A tryptophan, lying just before the active-site cysteines, was the landmark of this site on bacterial thioredoxin. Nearby lay an acidic stretch, a methionine on a short helix and a loop with an accessible backbone. The binder was a nanobody, numbered here sequentially along its chain rather than by an antibody scheme. All structures and binding outcomes were predictions, with no measurements behind them.

Target sequence: MASPNVIEFSETNFSQEVASGTLVVADFWAPWCGPCRQLSPVIDKIADQYAGKVKVGKVNVDENMELATKYDVATIPRIMLFKGNDQPIFLHVGTIDPTSLTKVIDQNI

Starting binder: QLQLVESGGGLVQAGGSMRLSCAASRNIYTHTTGWHRQAPGKQRELVAKIDKDGPDRADSVKGRFTISRDNTKNTVYLQMNSLKVEDTAVYYCAAWFREDSRFYWGQGTQVTVSS

This is the structural model for those sequences.
């Protein structure tokens, strides 16, 4: 079950969310992507851990082709962090464990 | 690996019609496939896509462009009607390829609309 703390990012809300000043963790994924589904529990855990402190969400690349193109997302899964503008401050290609992701998040709060 | 090859571009008079084709080297029926365009000095923009929920088009071309596909030929089409000079651009086919979770672009085809 997906965590209620995981934001569904889309072309309609992404610009506002990344510009808000709160750290944003964005997971670019698709339902047909096996490694993306394996990463989902990690994203759920992080979203719960940082509820109210960090905005954690997912971008479905099938539904948001323009966002995926804007950020040059050529493979998935892909994690990007944003703080205050639409240029990412961190990029990770592939899956990542919760400890490694937490470390990066804590360094950028 | 996936190759996408666009064809059908060229010179057309304003008000005219043109159909672009995007031939894929593999079956891409089940994933998002779309057409983008890039006019001189502008960012590349999505003009039409087709996914599991059907076709969708950008507001600027709504009512004039229709995306469709023929899965027996691994080909996606963009039918462009009522062409305007501002539709002049390089048109690119693009698709997600499920087998390697990678997004692919074609090389583009030039469409030039003259007044």

At the start, binder H31, W96 and R98 gathered around that tryptophan, target W32. Binder T32, H36, L46 and F103 surrounded target M65, while the CDR3 backbone hydrogen-bonded to the backbone of target A74 and I76.

The first mutant changed the binder's H to S at position 31, D to L at position 51 and S to R at position 101. H31 had rested on target W32, D51 had grazed target D62, and S101 had shared a backbone hydrogen bond with target I76. The changes seemed to help predicted binding, and all were carried forward. R101 kept that bond, added another to the same backbone and lay against target W32, C33 and P35. Binder T32 also gained a backbone hydrogen bond to target D62. Since S31 and L51 touched what their predecessors had, arginine's reach was the likeliest explanation, though it was not isolated.

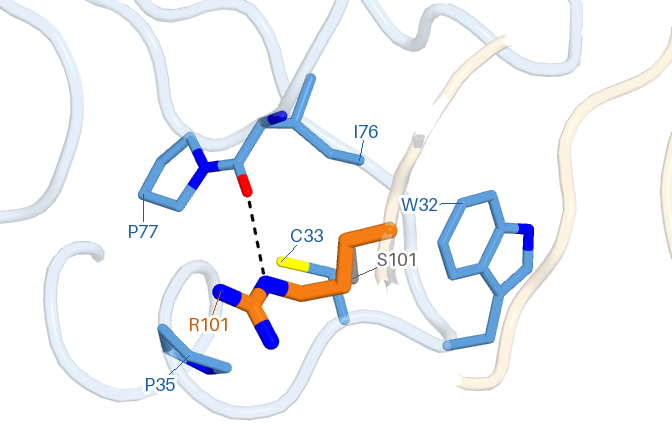
S to R at position 101, with the old side chain gray, the new one orange and target W32, C33, P35, I76 and P77 blue. Here and below, any dashes link polar atoms that lie close in one sampled model; the text follows the consensus of the predictions, so the two can differ.

Next came G to R at position 34 and F to W at position 103. Binder G34 had only brushed target M65, while F103 had leaned on target M65 and A74 and bonded to the latter's backbone. In the model, the pair rendered the binder far less sticky toward the target. No reliable pose emerged, perhaps because the larger side chains crowded the methionine.

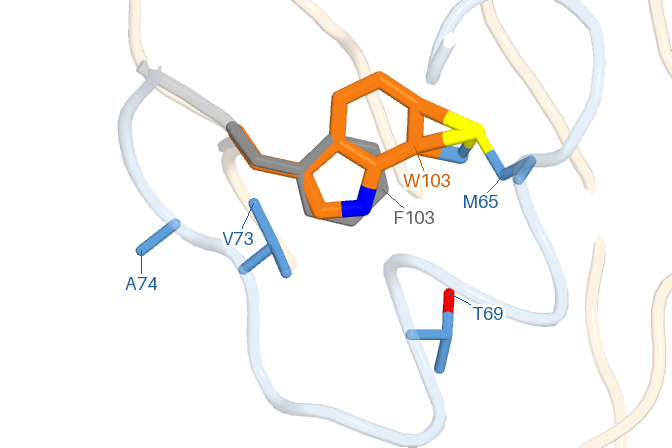
F to W at position 103, beside target M65, T69, V73 and A74.

Another mutant combined S to F at position 31 with R to T at position 102, where the old residues had touched target W32 and T75 respectively. Frankly, it looked like a long step backward in predicted binding. Its placement was uncertain, so contacts could not show whether the added ring or the lost arginine mattered more.

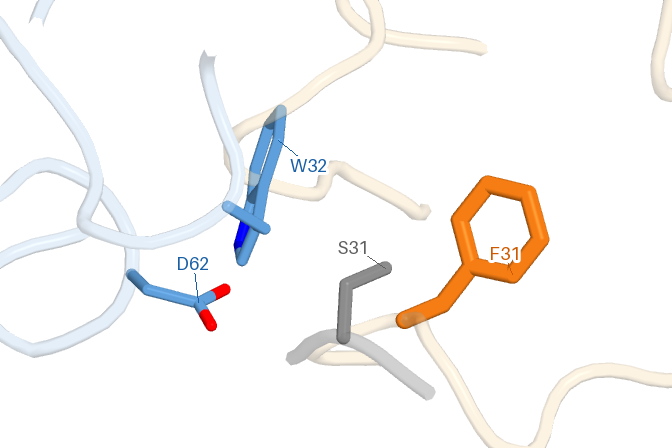
S to F at position 31, laid onto the earlier pose near target W32 and D62.

S to N at position 31 was paired with F to V at position 103, altering the binder's contacts with target W32 and with target M65 and A74. The predicted interaction kept about the strength of the running best, which stayed in place. N31 made no lasting contact, and V103 held target A74 and its backbone bond but left M65. Binder T32 lost contacts too, while binder K49 reached target M65 and K52 reached target D62, possibly compensating.

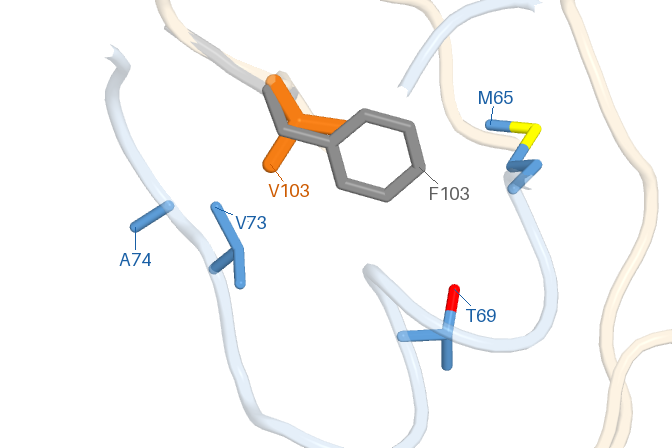
F to V at position 103, with target M65, T69, V73 and A74.

K to T at position 49 came with A to M at position 94. Binder K49 had hydrogen-bonded to the backbone of target E63, and A94 had skimmed target M65. These changes left the modelled hold far looser than that of the running best. No dependable complex resulted. Removing a positive charge beside the acidic stretch or adding bulk near the methionine could each have been responsible.

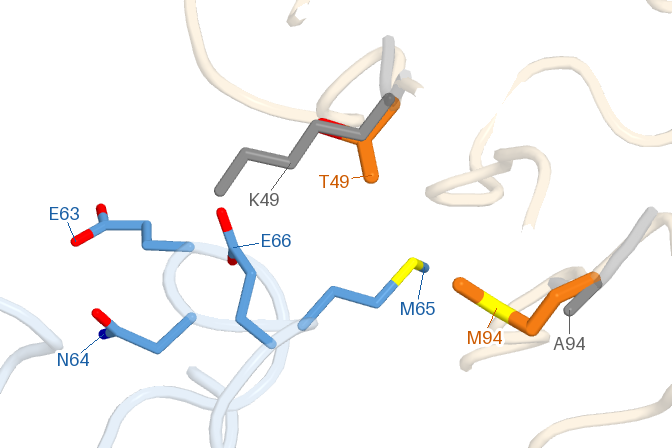
K to T at position 49 and A to M at position 94, laid onto the earlier pose beside target E63, N64, M65 and E66.

The following mutant took S to E at position 31, against target W32, and G to Y at position 34, at the edge of target M65. The changes seemed to hurt predicted binding badly. The binder found no settled position. Glutamate may have been repelled by nearby target D62, or tyrosine may have needed room that glycine had left free.

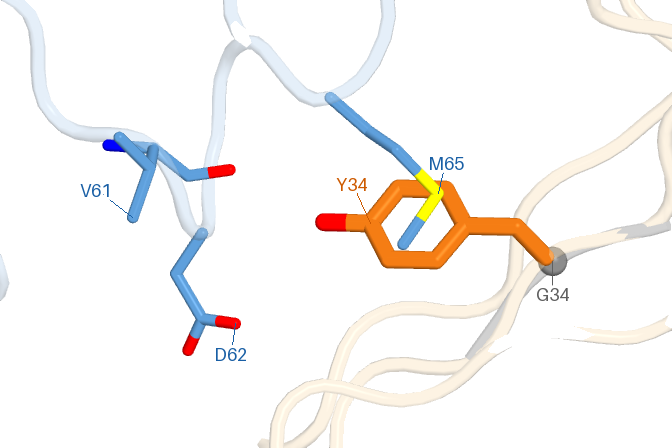
G to Y at position 34, overlaid on the earlier pose with target V61, D62 and M65.

T to A at position 33 was tried with W to L at position 96. Binder T33 had scarcely met target M65, whereas W96 had spread across target W32, V61, V73, A74, T75 and I76. As computed, the pair made the binder far stickier, and both changes were kept. L96 touched only target W32, but binder F103 now reached target V61, and K49 lay against target M65 and formed a salt bridge with target E11. Binder T32 lost its contact with target M65 and some hydrogen bonding to D62. The smaller hydrophobic leucine may have let its neighbors seat better, although alanine's share could not be separated. Touching much of the target had not made the binder's tryptophan indispensable.

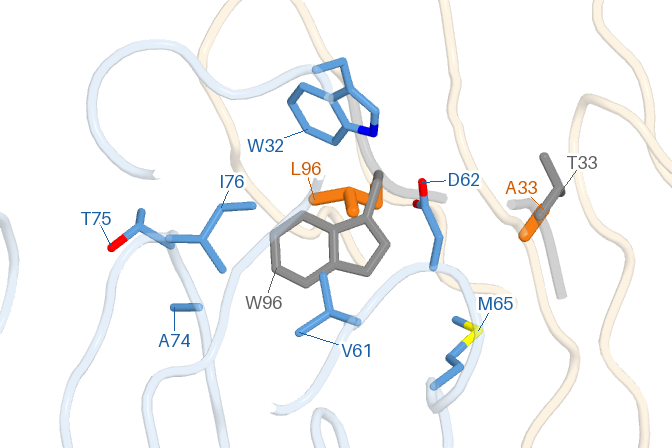
W to L at position 96 and T to A at position 33, among target W32, V61, D62, M65, A74, T75 and I76.

Then came L to F at position 51, R to S at position 101 and F to I at position 103. On the target, L51 had grazed D62, R101 had covered W32, C33 and P35 and bonded to I76, and F103 had nestled against V61, M65 and A68. This mutant looked like a large predicted step backward. F51 met target D62 and E63, and S101 touched target W32 and I76, but I103 retained only its backbone bond to target A74. Binder H36 lost a hydrogen bond to target T69, and K49 left target M65. Thinner hydrophobic packing plausibly contributed, although valine had been tolerated at position 103 while binder W96 was present.

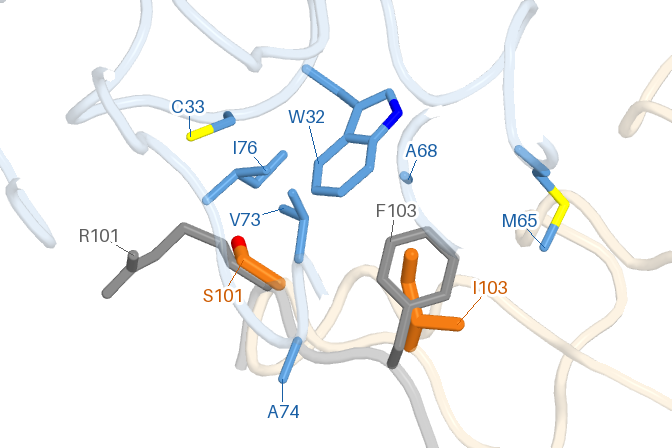
R to S at position 101 and F to I at position 103, with target W32, C33, M65, A68, V73, A74 and I76.

D to T at position 56 accompanied R to F at position 101. Binder D56 had no regular partner, while R101 had engaged target W32, C33, P35 and I76. The predicted interaction lost strength against the running best. F101 touched all those residues and preserved the backbone pairing, but lacked the additional hydrogen bond to target I76. That suggested arginine supplied useful polarity as well as bulk, though position 56 might also have mattered.

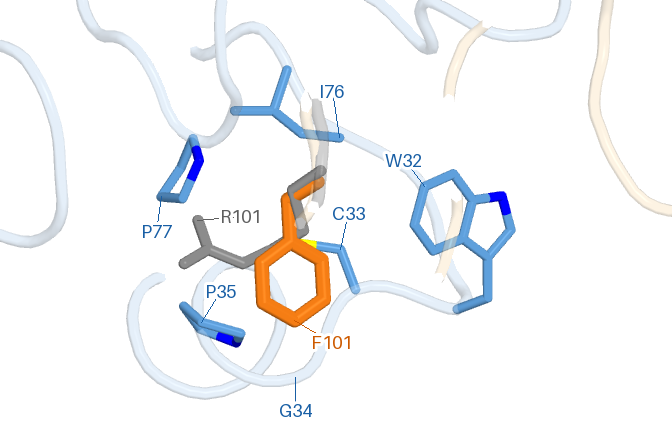
R to F at position 101, against target W32, C33, G34, P35, I76 and P77.

In CDR2, D to T at position 53 and G to R at position 54 replaced residues with no stable target contact. They left the modelled hold tighter and joined the running best. R54 formed a salt bridge with target E63, binder L51 settled onto target D62, and T53 remained free. Both changes made the loop more positive, which probably suited this acidic stretch.

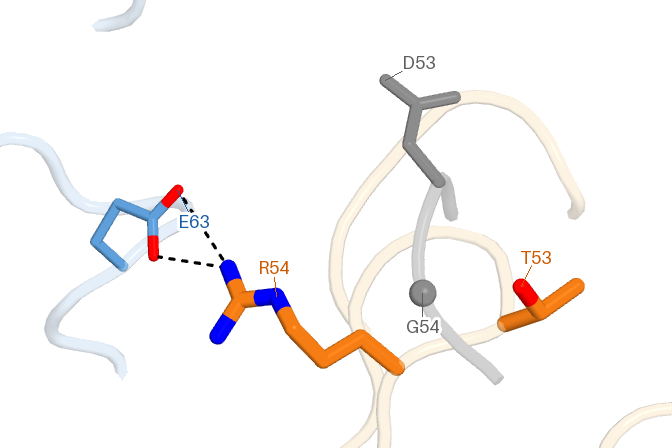
G to R at position 54 and D to T at position 53, with target E63.

G to F at position 34 was combined with A to W at position 95. Binder G34 had lightly touched target M65, and A95 had made no persistent contact. The changes seemed to hurt severely in the prediction. No trustworthy pose was found. Like arginine and tyrosine, phenylalanine may have overfilled position 34, though a tryptophan at 95 could also have disturbed the binder.

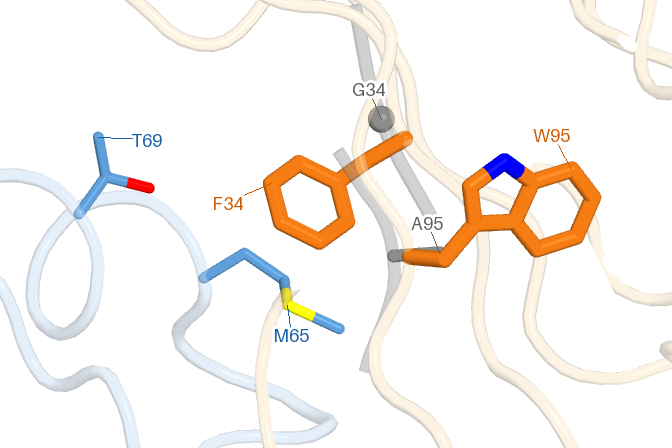
G to F at position 34 and A to W at position 95, near target M65 and T69.

The next mutant carried T to V at position 32 and F to V at position 97. Binder T32 had rested on target D62, and F97 had brushed target W32. In the model, these changes rendered the binder stickier, and both were retained. V32 touched target M65 as well as D62, while V97 stayed marginal. Valine resembles threonine with a methyl in place of the hydroxyl, which likely suited the methionine, but its effect was not isolated.

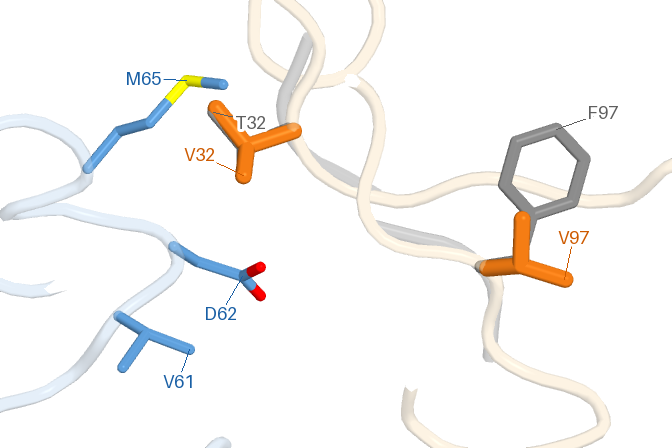
T to V at position 32 and F to V at position 97, with target V61, D62 and M65.

A to G at position 33 went with R to G at position 101. Binder A33 had skimmed target M65, and R101 had spanned target W32, C33, P35 and I76. Honestly, the mutant looked like a major setback for predicted binding. It had no well-defined placement. The glycines removed side chains and probably made both loops more flexible.

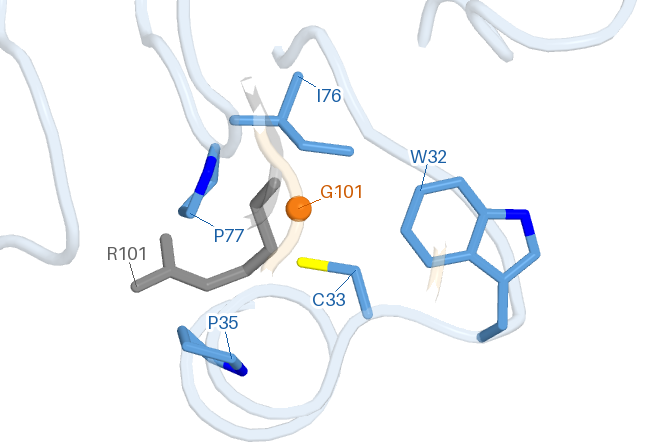
R to G at position 101, beside target W32, C33, P35, I76 and P77.

V to K at position 32 and R to M at position 102 followed. Binder V32 had sat against target D62 and M65, and R102 against target T75. The computed interaction lost a great deal of strength against the running best. Its contacts could not be assigned reliably. Despite the acidic neighborhood, lysine may have been too long for valine's place, and losing R102 may also have been costly.

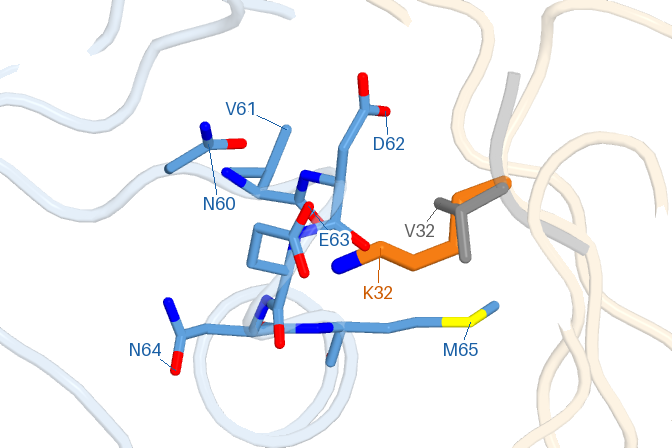
V to K at position 32, laid onto the earlier pose along target N60 through M65.

Another mutant changed L to D at position 96 and R to W at position 101. Both old residues had touched target W32, with R101 extending to target C33, P35 and I76. The pair left the predicted hold far looser. No credible pose remained. Burying a carboxylate in hydrophobic surroundings was a likely penalty, and a rigid tryptophan may have been a poor substitute for flexible arginine.

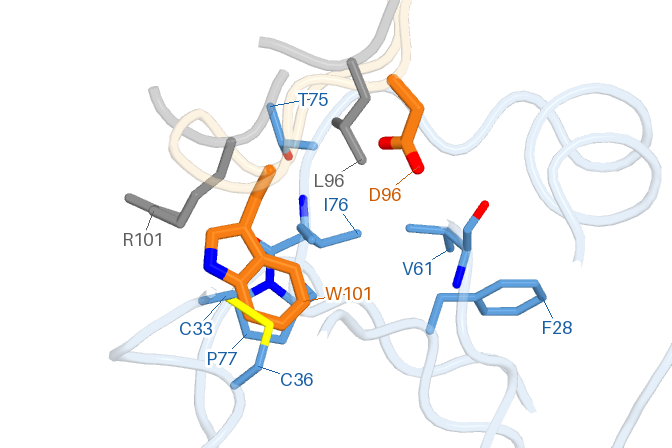
L to D at position 96 and R to W at position 101, overlaid on the earlier pose with target F28, C33, C36, V61, T75, I76 and P77.

V to K at position 32 was also tried with F to Y at position 103. Binder V32 had met target D62 and M65, and the F103 ring had met target V61, M65 and A68. The changes seemed to hurt modelled binding greatly. The pose was again unresolved. Suspicion of the lysine grew, but tyrosine's hydroxyl might also have fitted poorly in that nonpolar patch.

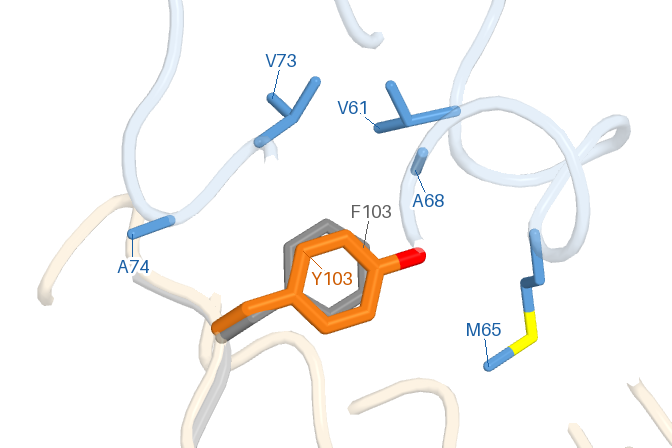
F to Y at position 103, among target V61, M65, A68, V73 and A74.

R to G at position 54, R to Y at position 98 and F to D at position 103 came together. R54 had paired with target E63, R98 had lain on target W32, and F103 had covered target V61, M65 and A68. As computed, the changes made the binder far less sticky. There was no convincing pose to inspect, but removing a salt-bridge partner and placing an acid against a hydrophobic patch were both plausible causes.

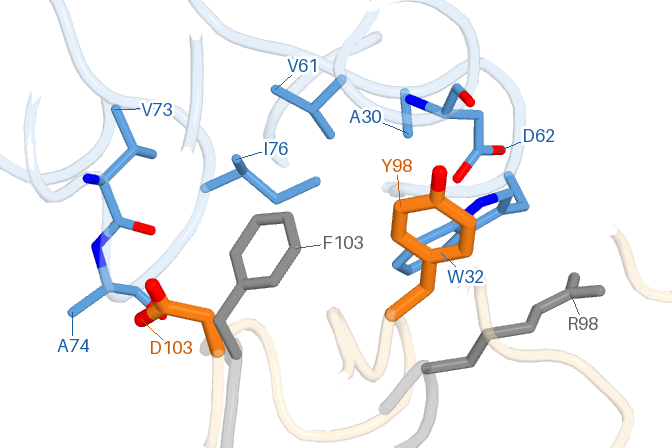
R to Y at position 98 and F to D at position 103, laid onto the earlier pose with target A30, W32, V61, D62, V73, A74 and I76.

The best design overall was the mutant that introduced V32 and V97, having inherited S31, A33, L51, T53, R54, L96 and R101. It was predicted to bind far better than the start, with a confidently modelled interface.

Final binder: QLQLVESGGGLVQAGGSMRLSCAASRNIYTSVAGWHRQAPGKQRELVAKILKTRPDRADSVKGRFTISRDNTKNTVYLQMNSLKVEDTAVYYCAALVREDRRFYWGQGTQVTVSS

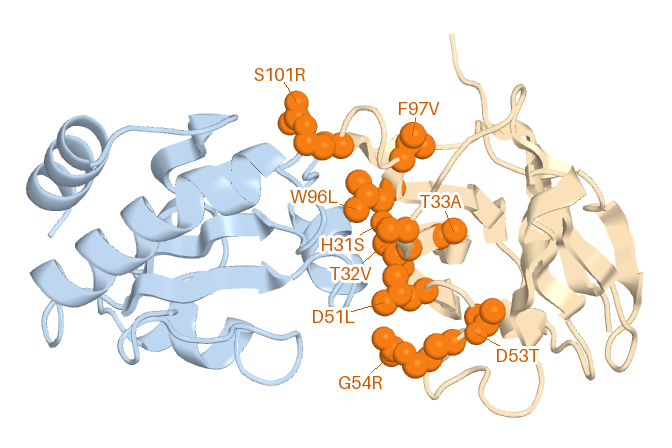
The whole final complex, with the target pale blue, the binder pale orange and side chains that differ from the start as orange spheres.

The predictions favored a binder whose CDR3 backbone paired with target A74 and I76 while its side chains enclosed target W32 and M65. Around the tryptophan, that meant a modest polar residue at binder position 31, leucine at 96, and arginines at 98 and 101, the latter offering both packing and hydrogen bonding. Binder R102 lay alongside on target T75. Around the methionine, they favored compact, nonpolar V32 and the ring of F103, with framework H36, L46 and W105 covering the same target helix. Positive charge suited the acidic edge, where binder K49 ended up bridging to target E66 and R54 to target E63.

The predictions argued against bulk at binder positions 34, 94 and 95, lysine at 32, acids at 31, 96 or 103, larger rings at 103, and giving up K49, R101 or R102. Every mutant combined changes, so these preferences remained inferences, best supported where they recurred, as with keeping glycine at 34 and arginine at 101.